# Design review: nanobody variants against a nucleotidyltransferase domain protein

The target is a polymerase beta nucleotidyltransferase domain-containing protein from Pseudomonadota.

Target sequence: MKLQDKELALVQKILSEIVPHCEVWAFGSRVKGNPKPFSDLDLALVDNKPIPLDTRASLAEAFSESDLPWKVDLVDWHSISPEFQKIIRASYEVIQTPASSKPSR

Starting nanobody, numbered sequentially rather than by an antibody scheme: EVQLVESGGGLVQPGGSLTLSCAASGFTVSDYYMAWYRQAPGKKRELVAYIDGGGSTSYMKSVKGRFTISRDNAKNSVYLQMNSLRAEDTAVYYCAASAPYRVTIYWGQGTLVTVSS

Folding the sequences together gives this model.
């Protein structure tokens, strides 16, 4: 995946703070292609239900306030078309797995 | 270009009513989650009410039964009818929009509602 280690770490930190339960996939030009300078980072939030509005607001605010030099484009996996899902599945990288992989007490 | 323009705020006495309006452009309101948020001084912005593309609504507990969110697709607009207003309803109210498939949110500039004797 084509971005700096510091940039990836910042993205992962934001995601783990706001959506620790989501699996997150990177896709698009930074994964399969040759990204342009300032190409967006395309991420899919993978969950079996739509991302709640307050969570969307928190993610938008956090990425907007970040020092990333490009935009983070987040899609809601549950709400995109099956055709778009197939495209993403053909070429993606997992950048976050759910934090609660162990049973809670 | 997505734009949201709120209007209808003002000064009102406790127990009074106001209707807030949100005129949208750059998208069709029935394709989006449309919401009203508010932010009181020194507090975080909080979700007040939303309406989805199918017309389903949801409200925060403290406003349920007093506030009604509605949509007029012909005018591409969303409204918040606020009844039985209380001092704690004093805030800047923001219209917000989010496409179901995209995890972003667009904000209007806000309209001030003051509930005071």
């Amino acid at each position: 995946m084509k971005l700096q280690d510091k940039e990836l770490a910042l993205v992962q930190k934001i995601l783990s703070e706001i959506v620790p339960h989501c699996e997150v996939w990177a896709f698009g030009s930074r994964v399969k292609g040759n990204p342009k300078p300032f190409s967006d980072l395309d991420l899919a939030l993978v969950d079996n239900k739509p991302i709640p509005l307050d969570t969307r607001a928190s993610l938008a605010e956090a990425f907007s306030e970040s020092d990333l030099p490009w935009k983070v484009d987040l899609v809601d996996w549950h709400s995109i078309s099956p055709e778009f899902q197939k495209i993403i599945r053909a070429s993606y990288e997992v950048i976050q797995t759910p934090a609660s992989s162990k049973p809670s007490r | 270009e997505v734009q949201l323009v709120e209007s209808g705020g003002g000064l009102v006495q406790p127990g009074g009513s106001l209707t807030l309006s949100c005129a949208a452009s750059g998208f069709t309101v029935s394709d989006y989650y449309m919401a009203w948020y508010r932010q009181a001084p020194g507090k975080k912005r909080e979700l007040v009410a939303y309406i989805d593309g199918g017309g389903s609504t949801s409200y925060m507990k403290s406003v349920k039964g007093r506030f009604t969110i509605s949509r007029d697709n012909a005018k591409n607009s969303v409204y918040l009818q606020m009844n039985s207003l209380r001092a704690e309803d004093t805030a800047v109210y923001y219209c917000a929009a989010s496409a179901p498939y995209r995890v972003t949110i667009y904000w209007g500039q806000g309209t001030l509602v003051t509930v005071s004797s």

Every structure and binding effect described here is a computer prediction, not a measurement.

## 1. Positions 100 and 103

This design changes proline 100 to glycine and valine 103 to isoleucine in the binder's CDR3 loop. Next to the starting baseline, it is predicted to bind far worse. The backbone of binder Pro100 hydrogen-bonds to target Arg56 and Ser79, while binder Val103 nestles among target residues including Leu45, Leu59 and Leu74. The variant cannot be placed reliably, so its contacts are unknown, though glycine may make the loop too flexible.

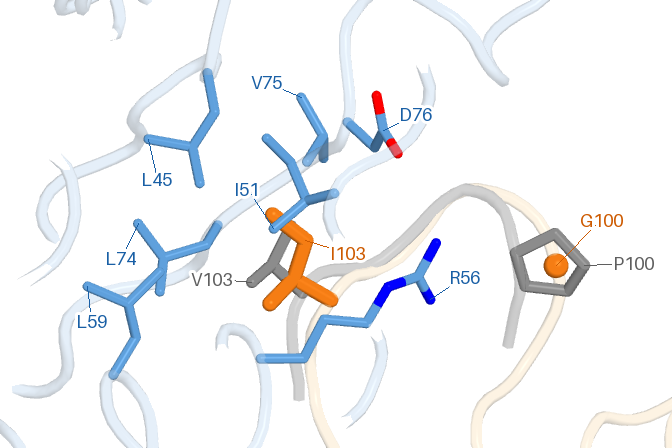
Proline 100 to glycine and valine 103 to isoleucine, with old side chains gray, new ones orange, and target residues including Leu45, Arg56 and Leu74 blue. Each close-up shows one of several predicted models, with close polar atoms joined by dashes; the text goes by what most predictions agree on, which may be fewer bonds.

## 2. Positions 98 and 101

With serine 98 to threonine and tyrosine 101 to phenylalanine, computed binding comes out much weaker than for the baseline. Binder Ser98 hydrogen-bonds to target Arg56. Binder Tyr101 pairs its backbone with that of target Asp76 and leans on target Ser79 and Ile80. Both substitutions are chemically modest, and without a dependable model of the new complex the loss is unexplained.

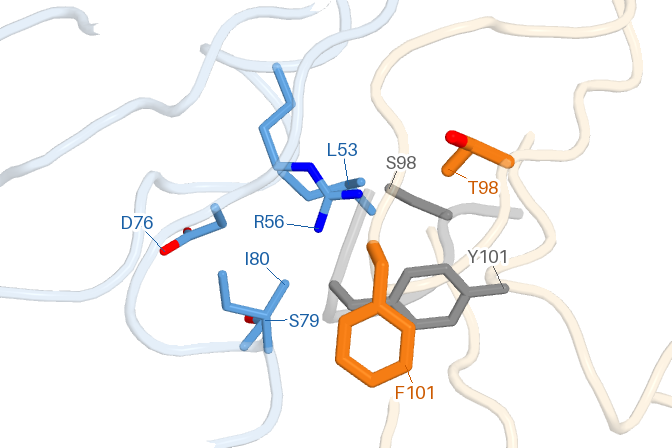
Serine 98 to threonine and tyrosine 101 to phenylalanine, near target Arg56, Asp76 and Ile80.

## 3. Positions 33 and 103

The short version for tyrosine 33 to histidine with valine 103 to isoleucine: far worse predicted binding. Binder Tyr33, in CDR1, rests against Leu53 and Arg56 on a target helix. Histidine is smaller and more polar, so it may cover that surface less well. The variant's placement is uncertain, however, and either substitution could be responsible.

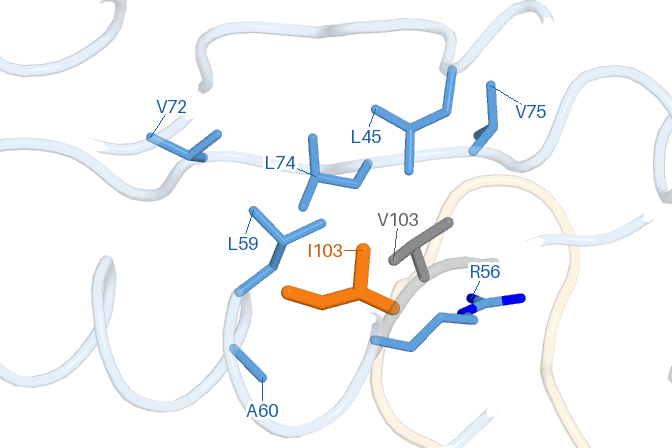
Valine 103 to isoleucine, among target Leu45, Arg56, Leu59 and Leu74.

## 4. Positions 33 and 101

Here the substitutions are tyrosine 33 to lysine and tyrosine 101 to phenylalanine. Judged against the baseline, the modelled hold on the target is far looser. No trustworthy bound arrangement emerges. Lysine replaces an aromatic ring beside target Arg56 with a positive charge, so repulsion is plausible, although the phenylalanine may also contribute.

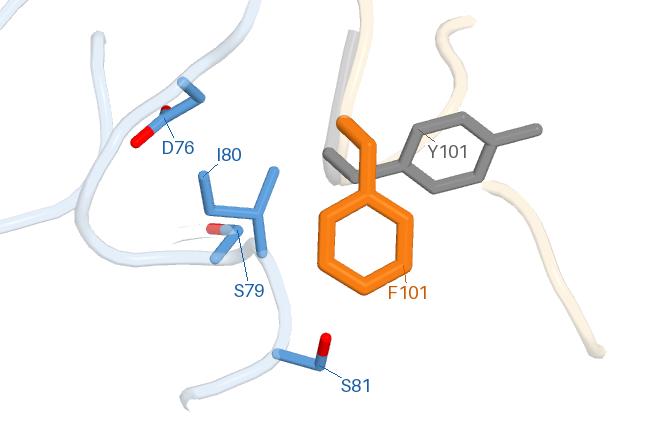
Tyrosine 101 to phenylalanine, overlaid on the baseline's pose by target Asp76, Ser79 and Ile80.

## 5. Positions 101 and 103

The model estimates that changing tyrosine 101 to tryptophan and valine 103 to phenylalanine diminishes binding. In the baseline, binder Val103 combines nonpolar contacts with a backbone hydrogen bond to the target strand at Leu74. A phenyl ring may be hard to accommodate while keeping that bond, but the variant's geometry is too uncertain to tell.

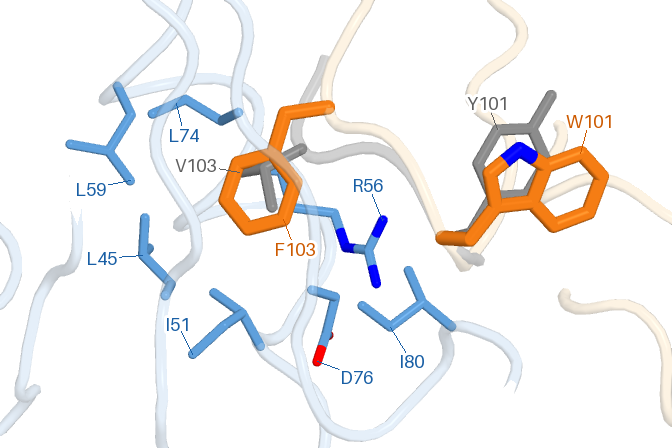
Tyrosine 101 to tryptophan and valine 103 to phenylalanine, with target Leu59, Leu74 and Ile80.

## 6. Positions 33 and 100

Introduced into the binder, tyrosine 33 to histidine and proline 100 to glycine give a predicted affinity that is severely compromised. Both original residues touch target Arg56, and the new contacts cannot be assigned. Each substitution appears earlier alongside binder Ile103, so this pairing shows that together they are unfavorable even with the valine intact.

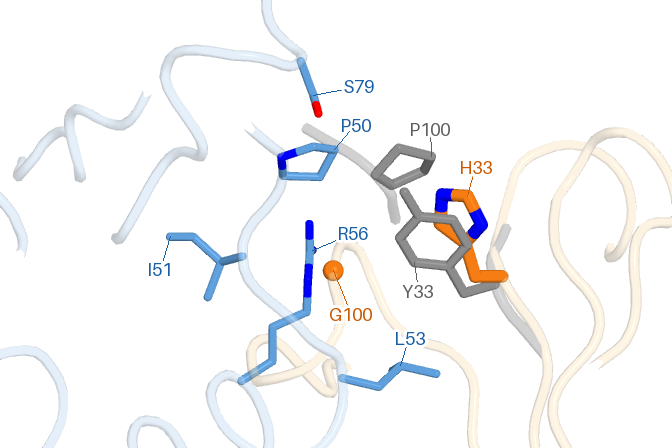
Tyrosine 33 to histidine and proline 100 to glycine, overlaid on the baseline's pose near target Leu53, Arg56 and Ser79.

## 7. Positions 50 and 101

This design takes tyrosine 50 to tryptophan and tyrosine 101 to asparagine. Next to the baseline, still the starting sequence, it is expected to bind far worse. Binder Tyr50, in CDR2, lies against target Leu53, and binder Tyr101 against target Ser79 and Ile80. One ring grows and the other disappears, but with no reliable structure the cause stays open.

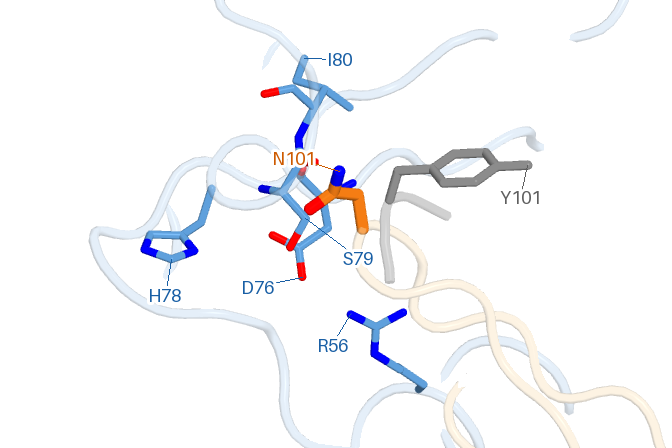
Tyrosine 101 to asparagine, overlaid on the baseline's pose beside target Asp76, Ser79 and Ile80.

## 8. Positions 99 and 105

With alanine 99 to proline and isoleucine 105 to valine, both in CDR3, computed binding comes out stronger than for the baseline. Binder Pro99 keeps alanine's backbone hydrogen bond to target Arg56, and its ring may steady the loop in its bound shape. Binder Val105 retains isoleucine's contact with target Ala57 and adds one with target Arg56, perhaps because a shorter side chain lets the loop settle closer. Neither can be credited alone, and both carry forward as the new baseline.

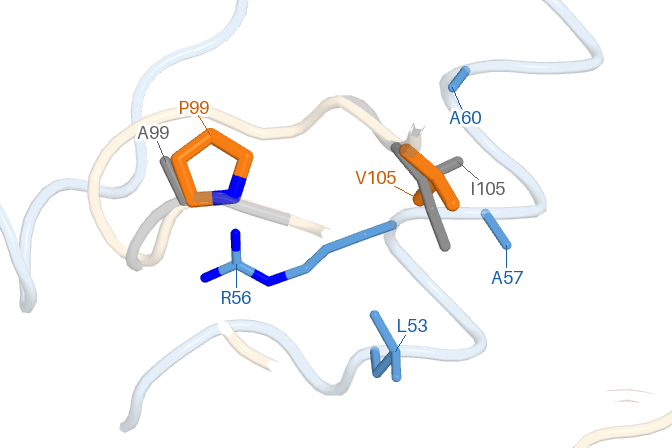
Alanine 99 to proline and isoleucine 105 to valine, with target Leu53, Arg56 and Ala57.

## 9. Positions 100 and 103

In short, proline 100 to tyrosine with valine 103 to threonine means far worse predicted binding. Binder Pro100 bonds through its backbone to target Arg56, and binder Val103 meets the target's leucine cluster. The variant has no clear placement. Threonine matches valine's shape but would bring a hydroxyl into greasy surroundings, while tyrosine gives up proline's rigidity.

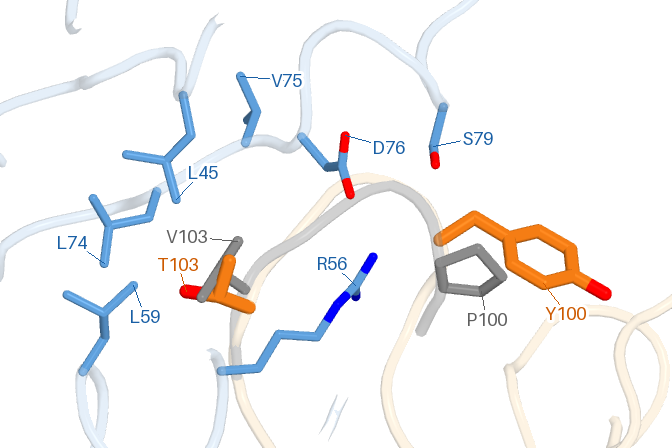
Proline 100 to tyrosine and valine 103 to threonine, near target Arg56, Leu59, Leu74 and Ser79.

## 10. Positions 99 and 103

This design returns proline 99 to alanine and changes valine 103 to isoleucine. Judged against the baseline, its modelled grip is much looser. Whether the backbone bonds to target Arg56 and Leu74 survive is unknown, as the complex is poorly defined. Alanine makes the Arg56 bond in the starting design, so any cost of that reversion may lie in loop flexibility.

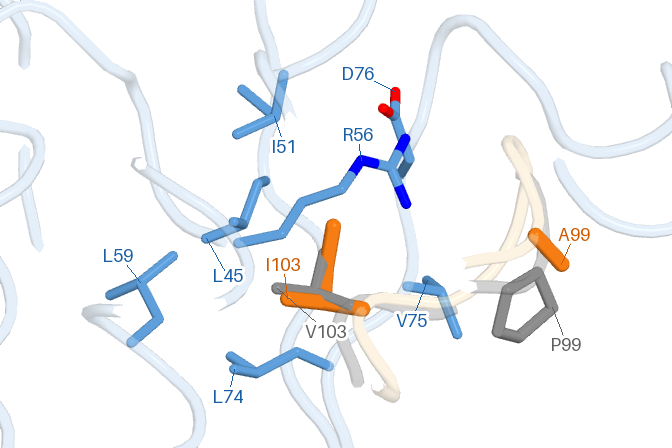
Proline 99 to alanine and valine 103 to isoleucine, with target Leu45, Arg56 and Leu74.

## 11. Positions 33 and 99

For tyrosine 33 to asparagine and proline 99 to glycine, the model estimates sharply diminished binding. Both baseline residues engage target Arg56, the tyrosine through packing and the proline through its backbone. Losing a broad ring while loosening CDR3 could undermine both interactions, though no credible structure is available to confirm it.

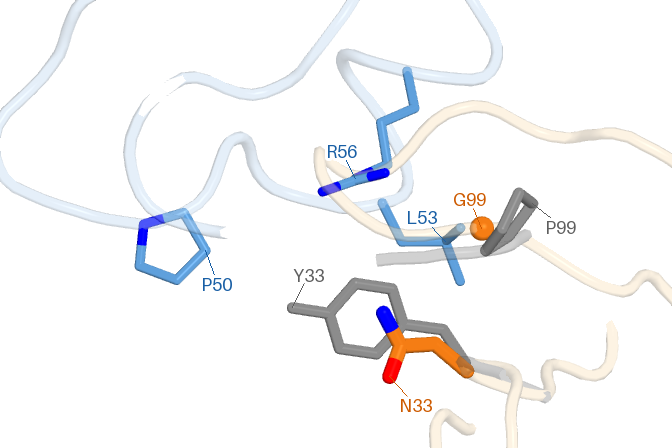
Tyrosine 33 to asparagine and proline 99 to glycine, overlaid on the baseline's pose by target Pro50, Leu53 and Arg56.

## 12. Positions 101 and 105

Introduced together, tyrosine 101 to asparagine and valine 105 to phenylalanine compromise the predicted affinity. Binder Asn101 preserves the backbone bond to target Asp76 and the contact with target Ile80. Binder Phe105 still touches target Arg56 and Ala57 and now reaches target Leu53, as do binder Tyr33 and Leu47. However, binder Ser98 loses its hydrogen bond to target Arg56, a cost that may outweigh the extra packing. Design 8 remains the baseline.

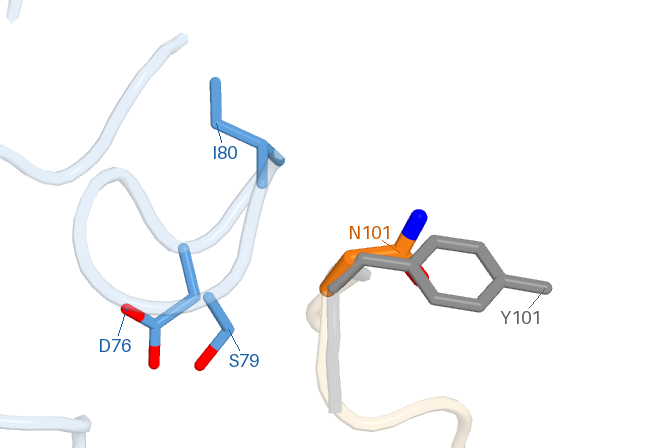
Tyrosine 101 to asparagine, beside target Asp76, Ser79 and Ile80.

## 13. Positions 32 and 101

The substitutions are tyrosine 32 to tryptophan and tyrosine 101 to serine. Next to the baseline, this variant is predicted to bind better. Binder Ser101 keeps the backbone bond to target Asp76 and the contact with target Ile80, so neither requires a ring. Binder position 32, in CDR1, has no consistent target contact before or after. The contacts do not explain the gain, and both substitutions join the baseline.

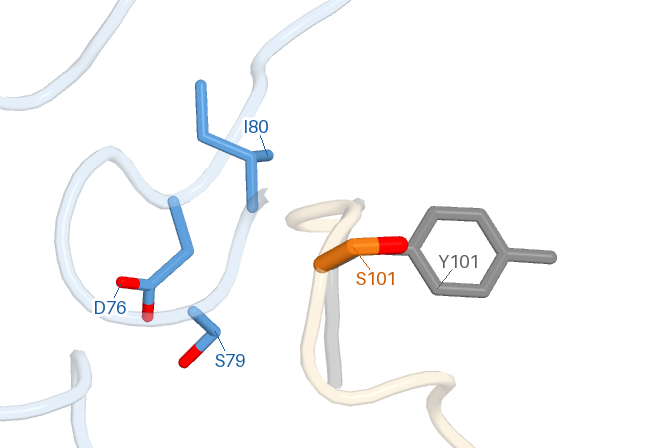
Tyrosine 101 to serine, with target Asp76, Ser79 and Ile80.

## 14. Positions 100 and 102

With proline 100 to tryptophan and arginine 102 to tryptophan, computed binding comes out far weaker than for the baseline. Both original residues offer backbone hydrogen bonds to target Arg56, and the proline also bonds to target Ser79. The variant cannot be positioned with confidence. Two bulky rings may distort the stretch of loop that presents those bonds.

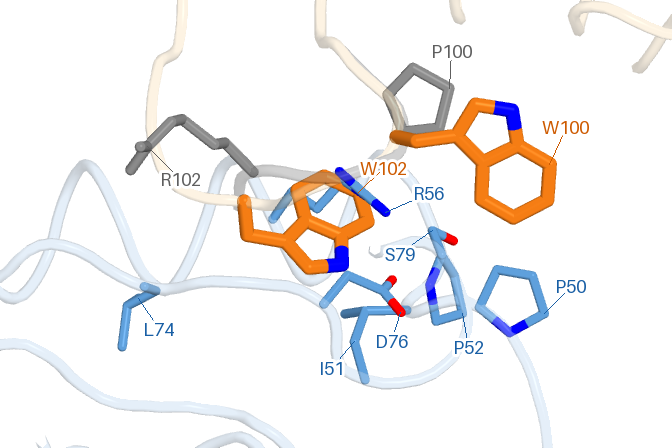
Proline 100 and arginine 102 each to tryptophan, overlaid on the baseline's pose near target Arg56, Asp76 and Ser79.

## 15. Positions 53 and 101

The short version for glycine 53 to threonine with serine 101 to threonine: better predicted binding. Binder Thr101 keeps serine's interactions with target Asp76 and Ile80 and also touches target Ser79, plausibly helped by its added methyl group. Binder position 53, in CDR2, makes no lasting target contact as either residue, though an indirect contribution remains possible. Both substitutions carry into the new baseline.

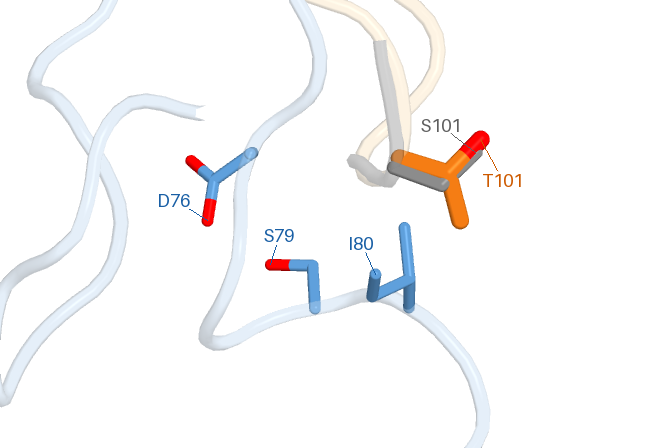
Serine 101 to threonine, near target Asp76, Ser79 and Ile80.

## 16. Positions 100 and 103

This design changes proline 100 to methionine and valine 103 to tyrosine. Judged against the baseline, its modelled hold is far looser. Its contacts cannot be read reliably. Methionine may relax the backbone that bonds to target Arg56 and Ser79, and tyrosine may be too large and polar for valine's place among the target leucines.

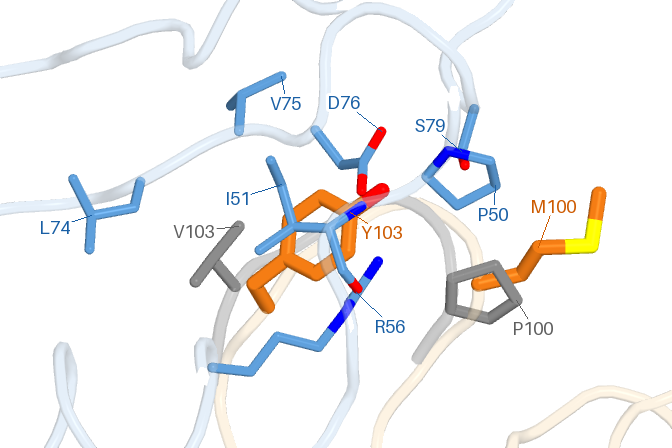
Proline 100 to methionine and valine 103 to tyrosine, overlaid on the baseline's pose by target Arg56, Leu74 and Ser79.

## 17. Positions 50 and 101

The model estimates that tyrosine 50 to tryptophan with threonine 101 to valine leaves binding about the same. Binder Val101 reproduces threonine's interactions with target Asp76, Ser79 and Ile80, suggesting that the hydroxyl is dispensable. Binder Trp50 only grazes target Leu53, where tyrosine makes fuller contact. The two effects could be negligible or could cancel, and the baseline stays as it is.

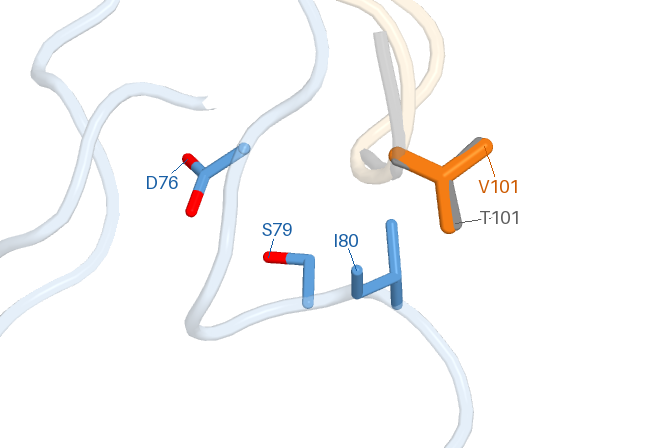
Threonine 101 to valine, beside target Asp76, Ser79 and Ile80.

## 18. Positions 33 and 103

Introduced into the binder, tyrosine 33 to glutamine and valine 103 to tryptophan greatly compromise the expected affinity. Glutamine removes the ring that rests on target Arg56, and tryptophan probably crowds the site formed by target Leu45, Leu59 and Leu74. Both explanations are tentative because the binding mode is unresolved.

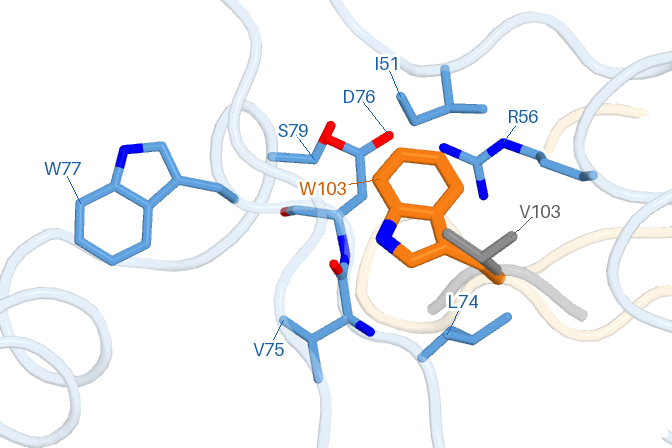
Valine 103 to tryptophan, overlaid on the baseline's pose near target Ile51, Arg56 and Leu74.

## 19. Positions 102 and 103

Here the substitutions are arginine 102 to lysine and valine 103 to isoleucine. Next to the baseline, the variant is predicted to bind worse. Binder Lys102 keeps the backbone bond to target Arg56 but lacks arginine's salt bridge to target Asp73. Binder Ile103 retains valine's contacts and adds target Ile51, so isoleucine can fit. Binder Ser98, however, loses its hydrogen bond to target Arg56. The lost polar interactions may outweigh the added packing, and neither substitution is kept.

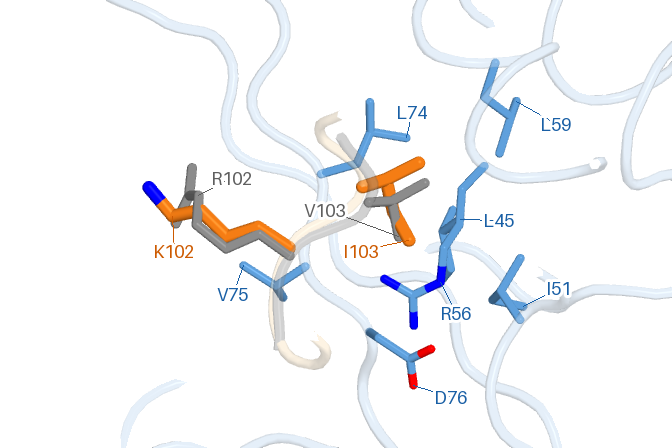
Arginine 102 to lysine and valine 103 to isoleucine, with target Ile51, Arg56 and Leu74.

## What this target wants from a binder

Design 15 is the best overall, with predicted binding far better than that of the starting nanobody. It differs from the start by Trp32, Thr53, Pro99, Thr101 and Val105.

Final sequence: EVQLVESGGGLVQPGGSLTLSCAASGFTVSDWYMAWYRQAPGKKRELVAYIDTGGSTSYMKSVKGRFTISRDNAKNSVYLQMNSLRAEDTAVYYCAASPPTRVTVYWGQGTLVTVSS

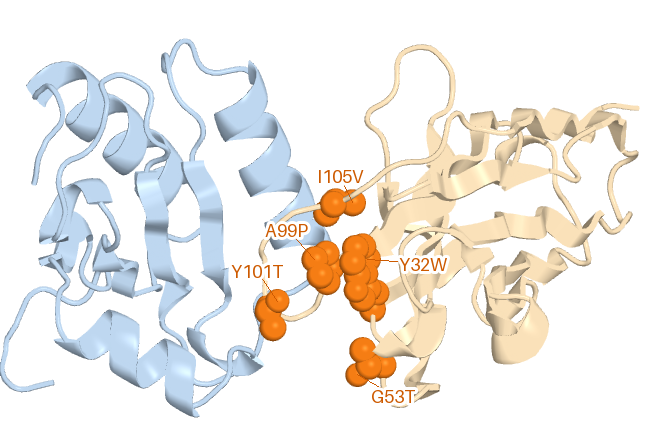
The whole final complex, with the target pale blue, the binder pale orange and side chains that differ from the start as orange spheres.

The predictions favor a binder organized around target Arg56. That residue receives hydrogen bonds from binder Ser98 and the backbones of Pro99, Pro100 and Arg102, and is flanked by binder Tyr33, Val103 and Val105. CDR3 also pairs with the target strand, binder Thr101 with target Asp76 and binder Val103 with target Leu74, while binder Arg102 forms a salt bridge to target Asp73. On the target helix, Asp54 hydrogen-bonds to binder Tyr37 in the framework, and Leu53 meets binder Tyr50.

On the binder, the favored side chains are prolines at 99 and 100, compact valines at 103 and 105, tyrosine at 33, serine at 98 and arginine at 102. Position 101 is more permissive, keeping its backbone bond with several side chains, and small ones such as threonine or valine appear in the strongest predicted binders.

The predictions argue against glycine at 99 or 100, bulky residues at 100, 102, 103 or 105, and extra packing that comes at the expense of hydrogen bonds to target Arg56. Every design replacing binder Tyr33, Pro100 or Val103 fares worse in the model. Because all substitutions come in pairs, these preferences are inferred from patterns across designs.